A minibinder against a DUF1883 protein from Budvicia aquatica

The binder covers a patch of beta strands and surrounding loops on the DUF1883 domain-containing protein from Budvicia aquatica. Phenylalanines and a threonine lie at the heart of this surface, with acidic residues and lysines around the rim. Every structure and change in binding described here is a computational prediction, with no laboratory measurement behind it.

The target sequence is: MTHLHKRIHLYKGDNVEVSCTHECTVLLVDDVNYGRYRKDLKFNHVGGGGFFKELPVTLITPRDGQWNVVLFLSDIHRSSGHNESITVTPAGTPTPT

The starting binder, 94 residues long, is: SRLTFEELARRHAEHAARLERILAGEEEAGARTILEILHEMLVSIDEMVRKQPFTAAQRRELRAAFERFRRLRREAGSQLGAETVEELARYLAQ

Predicted starting complex, target first:
Amino acid sequence: MTHLHKRIHLYKGDNVEVSCTHECTVLLVDDVNYGRYRKDLKFNHVGGGGFFKELPVTLITPRDGQWNVVLFLSDIHRSSGHNESITVTPAGTPTPT
Amino acid sequence: SRLTFEELARRHAEHAARLERILAGEEEAGARTILEILHEMLVSIDEMVRKQPFTAAQRRELRAAFERFRRLRREAGSQLGAETVEELARYLAQ
Repeated sequence: MTHLHKRIHLYKGDNVEVSCTHECTVLLVDDVNYGRYRKDLKFNHVGGGGFFKELPVTLITPRDGQWNVVLFLSDIHRSSGHNESITVTPAGTPTPT
Repeated sequence: SRLTFEELARRHAEHAARLERILAGEEEAGARTILEILHEMLVSIDEMVRKQPFTAAQRRELRAAFERFRRLRREAGSQLGAETVEELARYLAQ
């Protein structure tokens, strides 16, 4: 199992776009729950996370604070390599036409 | 993947057996470990599906693997909280 992690200061409504070349599990957790996750304890994550066969996916930040984006990838994909990116679009940012 | 249907089935069965021990209290493991096992089971099933066409025996084995996953996801959800486990298994929810 390969784990990828990025800690980011986010604001309510921010879009967190996650891209990966292989199916992966994506979680968005605050600092308290990331600490529990690391200790293999029960933890809560915010909605929109889970196992994704198709990427990119977008998670919505529910409140201001320090957030942790966590990805896991199977060892099956290890020899194929992978590219991943985590992009944040602030709330109220207009989409170009 | 380059793994055969039979190698993927064995991999899935090994992960399933481990999760059954954990849920029975025979092996100690926490929430992250359980989610990782469920993730690996889902990947194995998805890779097995990509190995079509199937023999009749392979179809039965794939069905059994899917049903074993669904049962274990349900049981793990009872222990971890449905939101944590349900989100991970959403891809295969029917």

The binder's second helix makes most of the contacts. At its beginning, binder residues G30 to T33 hydrogen bond to target D40. Along its middle, binder L35, H39, L42 and V43 cover target F43, F72 and F51, and its far end brings binder D46 and E47 near the acidic target E23. The fourth helix lies alongside. Each step edits the current lead, the best design so far, and is compared with it.

Step 1 makes the edit I45L, and predicted affinity increases. Neither side chain at this second-helix position keeps a steady contact with the target, although binder R50 gains a hydrogen bond to the backbone of target K53. Leucine generally suits a helix better than the beta-branched isoleucine, so the benefit may be indirect. I45L is carried forward.

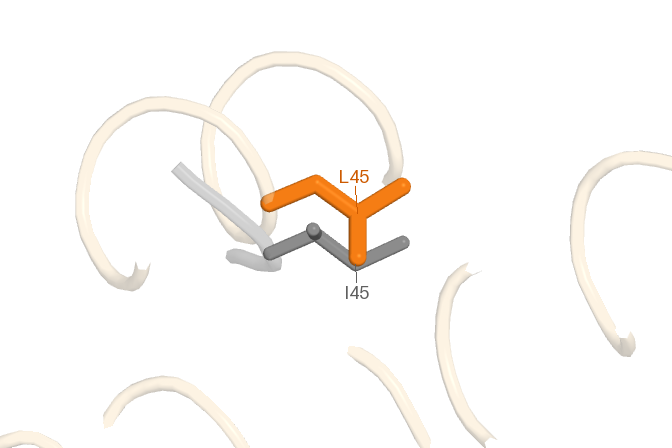
The I45L edit, with the old side chain gray and the new one orange; target residues, blue in close-ups, are too distant to appear here. These views use one predicted model apiece and draw its polar contacts as dashes; the description keeps to bonds found in a majority of the models.

Step 2 tries L80Q, and predicted binding is essentially unchanged. Both side chains at this loop position only graze target K42. Elsewhere, hydrogen bonds form to target F51 and K53 while others to target K42 and F43 disappear, perhaps an even trade. The current lead keeps L80.

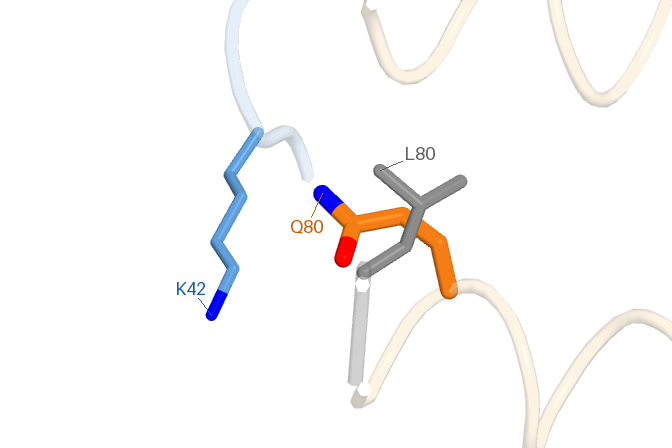
The L80Q edit beside target K42.

In step 3, E87D leaves predicted affinity about where it was. In the fourth helix, the glutamate rests against target H45. The shorter aspartate hydrogen bonds to that histidine and also touches target G49 and G50. Extra contacts need not make a better design, and the edit is not kept.

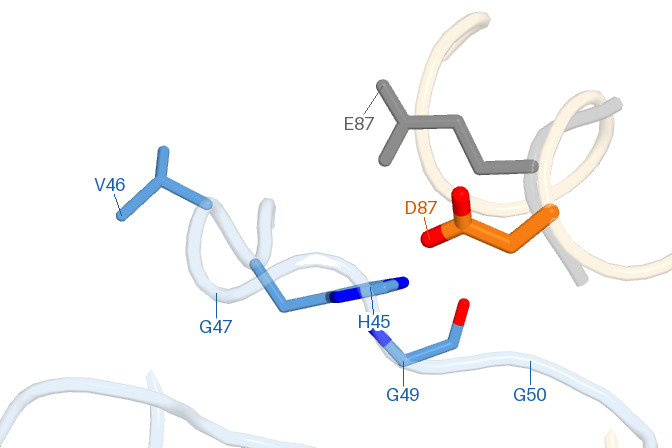
The E87D edit with target H45, V46, G47, G49 and G50.

Step 4 pairs E36Q with D46R, and predicted binding is weaker. Both sit in the second helix. Binder Q36 still lies against target M1 and F72 but loses the glutamate's packing and hydrogen bond with target H3. Binder R46 replaces a like-charge approach to target E23 with a salt bridge and reaches target F51, yet it puts a positive charge beside target K53, whose backbone loses its bond to binder R50. One repulsion may have replaced another, but this step cannot separate the edits. Both are dropped.

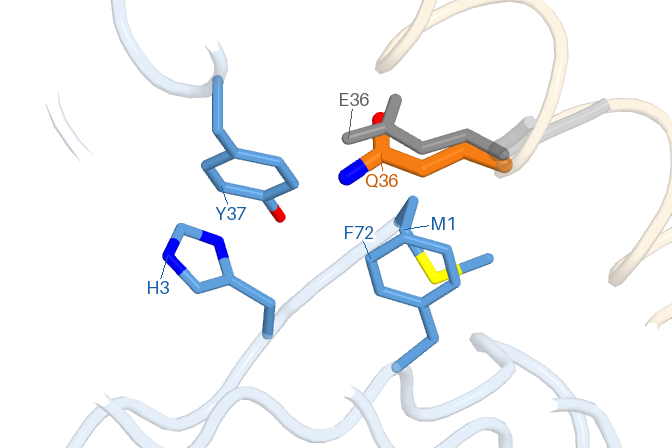
The E36Q edit with target M1, H3, Y37 and F72.

With R90M in step 5, predicted affinity holds steady. The fourth-helix arginine only brushes target G48 and G49, and methionine makes no lasting contact, so the charge seems to contribute little. The current lead stands.

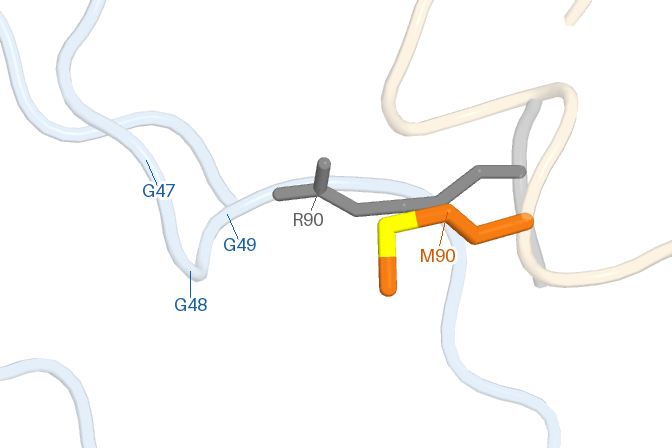
The R90M edit near target G47, G48 and G49.

Step 6 combines S1Q and R2P, which together are expected to reduce affinity. At the binder's N terminus, position 1 swaps glancing contacts with target I76 and H77 for one with target S79, and position 2 has no stable contact in either form. Binder R50 and Q79 lose hydrogen bonds to the target farther away, but the local contacts do not explain the result. Neither edit is kept.

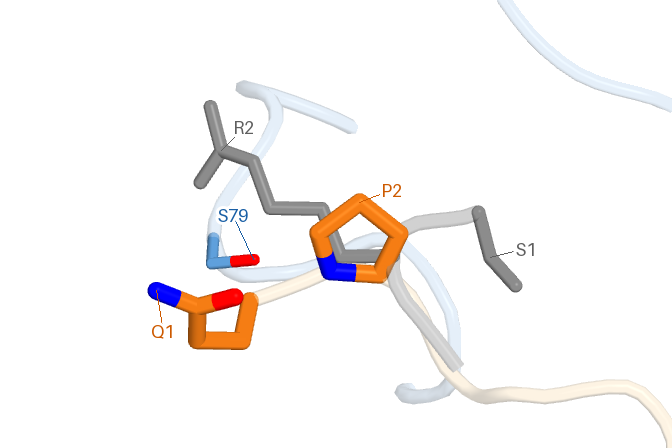
The S1Q and R2P edits near target S79, with the old binder laid onto the new pose.

Step 7 introduces H39Y and T84V, and predicted affinity decreases sharply. Binder H39 sits mid-interface among target M1, C24, T25, F51 and F72, hydrogen bonding to T25. Tyrosine touches more residues and bonds to the backbone of target E23, F72 and S74, but gives up the T25 bond. In the fourth helix, V84 meets target H45 but lacks the hydroxyl that bonded to the backbone of target F43. The larger ring may fit poorly, though either edit could be responsible, and both are discarded.

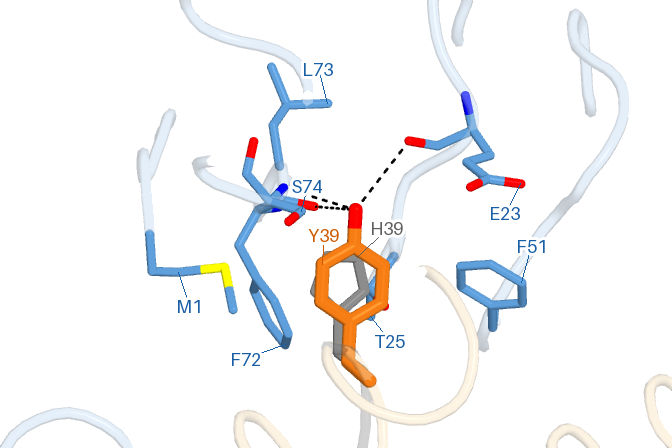
The H39Y edit among target M1, E23, T25, F51, F72, L73 and S74.

Step 8 makes H39E alone, and predicted binding is much weaker. Glutamate keeps a hydrogen bond to target T25 and contact with F72, but no longer lies against target M1, C24 or F51. The bond alone is apparently not enough: this largely nonpolar site probably favors a compact ring over a partly buried charge. Binder H39 stays.

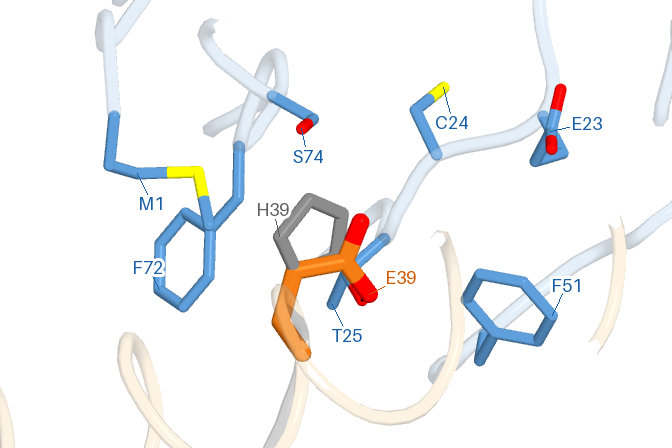
The H39E edit among target M1, E23, C24, T25, F51, F72 and S74.

In step 9, E40D is expected to reduce affinity greatly. The binder's glutamate, in the second helix, hydrogen bonds to target S74. Aspartate, one carbon shorter, bonds instead to the backbone of target D75, bringing two negative charges together. Binder H39 also loses contact with target M1. Repulsion and disturbed neighbors may explain why so conservative an edit costs so much. It is dropped.

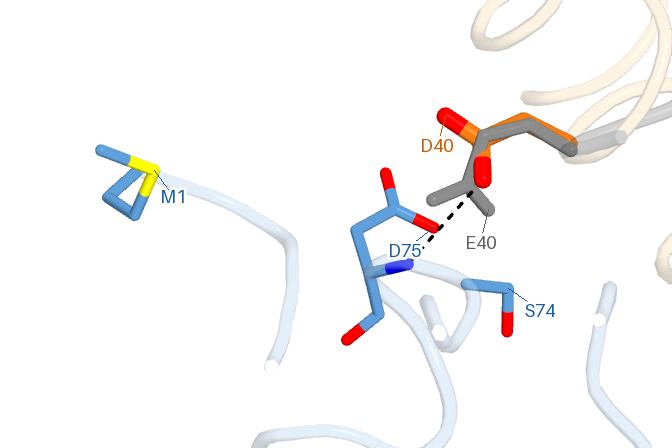
The E40D edit with target M1, S74 and D75.

Step 10 joins L8F to D46R, and predicted binding is reduced. In the first helix, F8 loses the leucine's faint contact with target I76. Binder R46 again forms a salt bridge with target E23 while approaching the positive target K53, and binder V43 and E47 lose contact with E23. Appearing in two unfavorable pairs makes D46R a suspect, although neither isolates it. The current lead is retained.

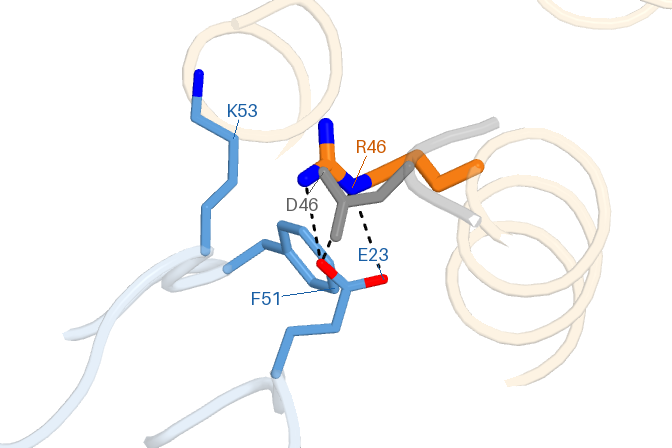
The D46R edit with target E23, F51 and K53.

Step 11 tests V43W, and predicted affinity falls steeply. The second-helix valine nestles among target E23, F51, S74 and I76. Tryptophan keeps these neighbors and adds target H77, but binder E36 and R50 lose their hydrogen bonds to target H3 and K53. Losses in both directions along the helix suggest that the bulky ring changes how it sits. Valine remains.

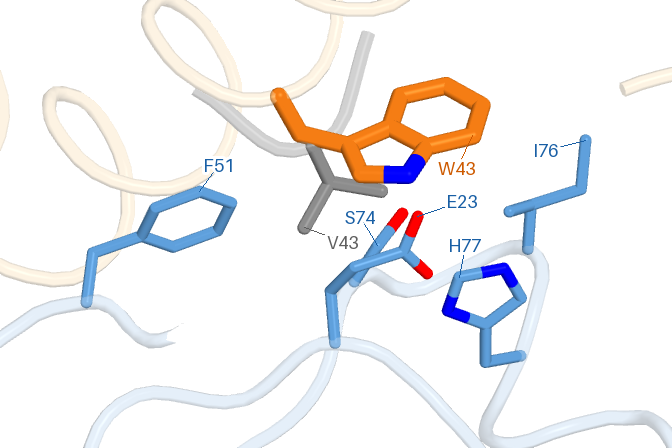
The V43W edit among target E23, F51, S74, I76 and H77.

Step 12, R90N, makes no appreciable difference to predicted binding. Like methionine, asparagine gives up the arginine's light touch on target G48 and G49, supporting the view that this position is peripheral. It is not adopted.

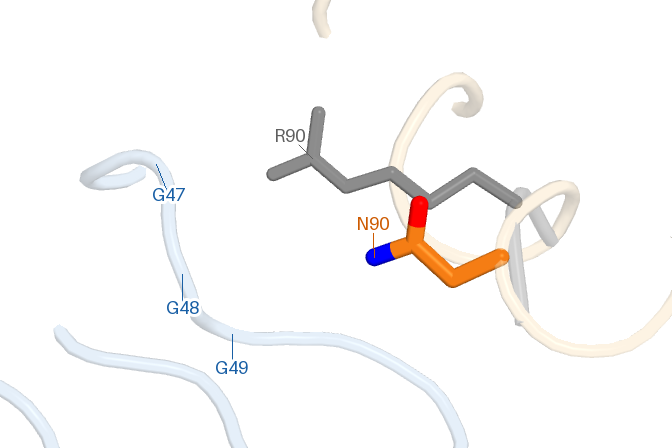
The R90N edit near target G47, G48 and G49.

In step 13, A31M is expected to enhance affinity. At the start of the second helix, alanine bonds through its backbone to target D40 and touches target F43. Methionine preserves these contacts and extends to target K42. Its flexible, nonpolar side chain plausibly suits the lysine's hydrocarbon stem and the adjacent ring, even though binder T84 loses its bond to target F43. A31M joins I45L in the current lead.

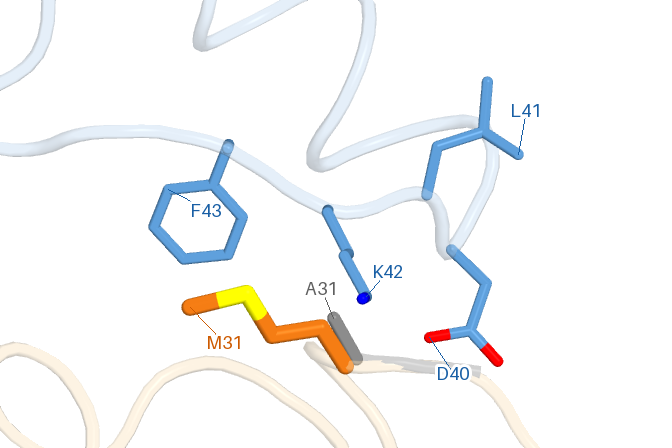
The A31M edit with target D40, L41, K42 and F43.

Step 14 brings T4S together with E36Q, and predicted binding is stronger. Binder position 4, in a loop, has no steady target contact before or after. Binder Q36 stays against target M1 and F72 without the glutamate's hydrogen bond to target H3. Elsewhere, binder R50 gains a salt bridge with target E23, which may help, but neither edit can be credited alone. Both are carried forward, and the result adds to the suspicion that D46R was the liability in step 4.

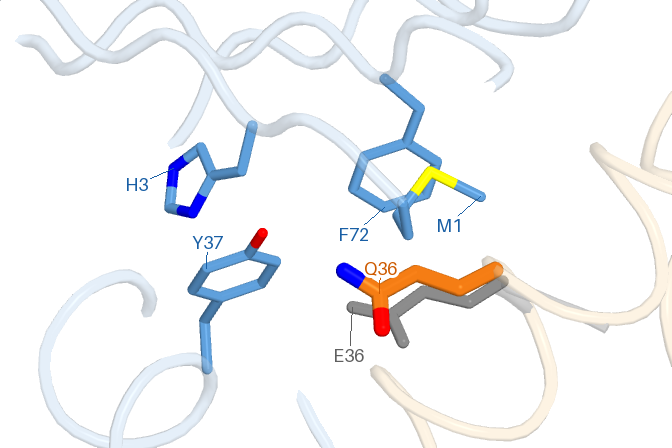
The E36Q edit beside target M1, H3, Y37 and F72.

Step 15 makes M31L and R32Y, and predicted binding is greatly reduced. Beforehand, binder M31 lies on target K42 and F43, while binder R32 rests against target Y37 and D40 and hydrogen bonds to the Y37 backbone. The edited binder cannot be placed reliably on the target, so there are no new contacts to interpret. One or both edits may disrupt this end of the helix, and neither is kept.

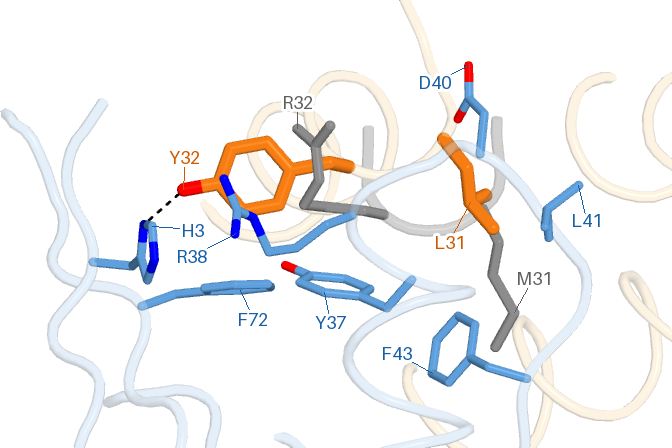
The M31L and R32Y edits with target H3, Y37, R38, D40, L41, F43 and F72.

After E40L in step 16, predicted affinity is about the same. Leucine gives up the hydrogen bond to target S74, keeps contact with target M1 and touches target D75. That bond therefore looks replaceable, and the trouble with aspartate in step 9 more likely lay in where it put its charge. The current lead keeps E40.

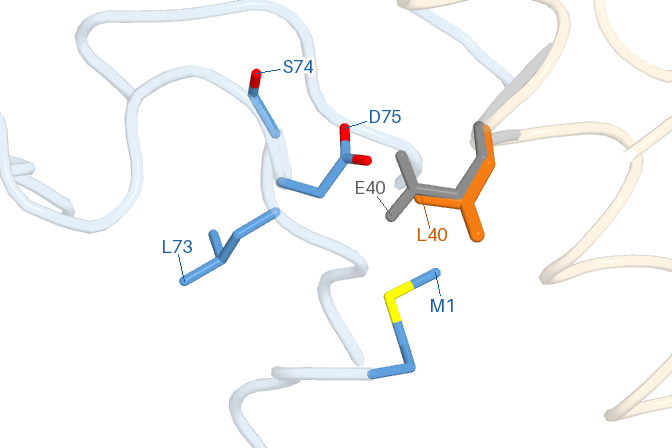
The E40L edit with target M1, L73, S74 and D75.

Step 17 applies M31A, restoring the original residue, and predicted affinity decreases substantially. Alanine regains a backbone-to-backbone hydrogen bond with target D40 but cannot reach target K42, and the salt bridge between binder R50 and target E23 disappears. Together with step 13, this single edit supports the value of methionine's reach. M31 stays.

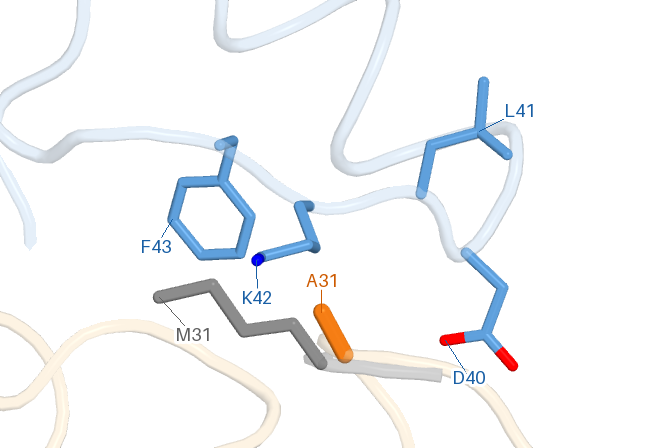
The M31A edit with target D40, L41, K42 and F43.

Step 18 combines S44T and G81S, and predicted binding weakens. Binder position 44, in the second helix, has no stable target contact in either form. In the loop, S81 loses the glycine's marginal contact with target F51, and binder L80 also comes off that ring. Glycine may permit a loop shape that serine disfavors, but the two effects cannot be separated. Both edits are set aside.

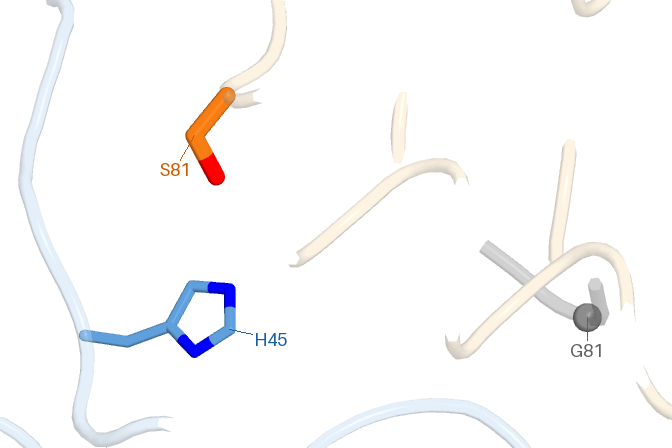
The G81S edit near target H45, with the old binder laid onto the new pose.

The best design overall comes from step 14 and carries T4S, A31M, E36Q and I45L. Its predicted binding is much stronger than that of the starting binder, and its interface is modelled with confidence.

Its sequence is: SRLSFEELARRHAEHAARLERILAGEEEAGMRTILQILHEMLVSLDEMVRKQPFTAAQRRELRAAFERFRRLRREAGSQLGAETVEELARYLAQ

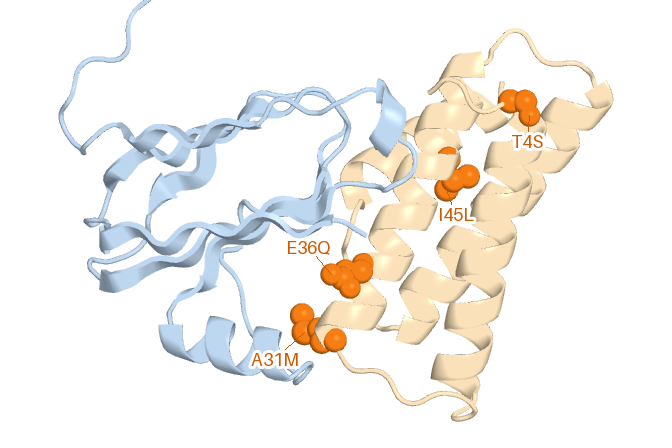
The whole final complex, with the target pale blue, the binder pale orange and the side chains that differ from the start as orange spheres.

The predictions favor a binder that lays one helix across target F43, F72 and F51, with the helix's beginning hydrogen bonded to target D40. They favor methionine at binder position 31 to reach target K42 and F43, histidine at 39 to combine ring packing with a bond to target T25, and a compact nonpolar residue such as valine at 43. Binder R32, L35 and L42 also line the interface, though none is tested alone. Leucine at 45 appears to help indirectly, and glutamine at 36 is favored in company with serine at 4. Position 40 accepts glutamate or leucine, while 80, 87 and 90 tolerate the replacements tried.

The predictions argue against glutamate at binder position 39, tryptophan at 43, aspartate at 40 and a return to alanine at 31. Evidence from paired edits only also counsels caution with tyrosine at 39, with changing 31 and 32 together, and with arginine at 46, where the target presents the opposite charges of E23 and K53 side by side.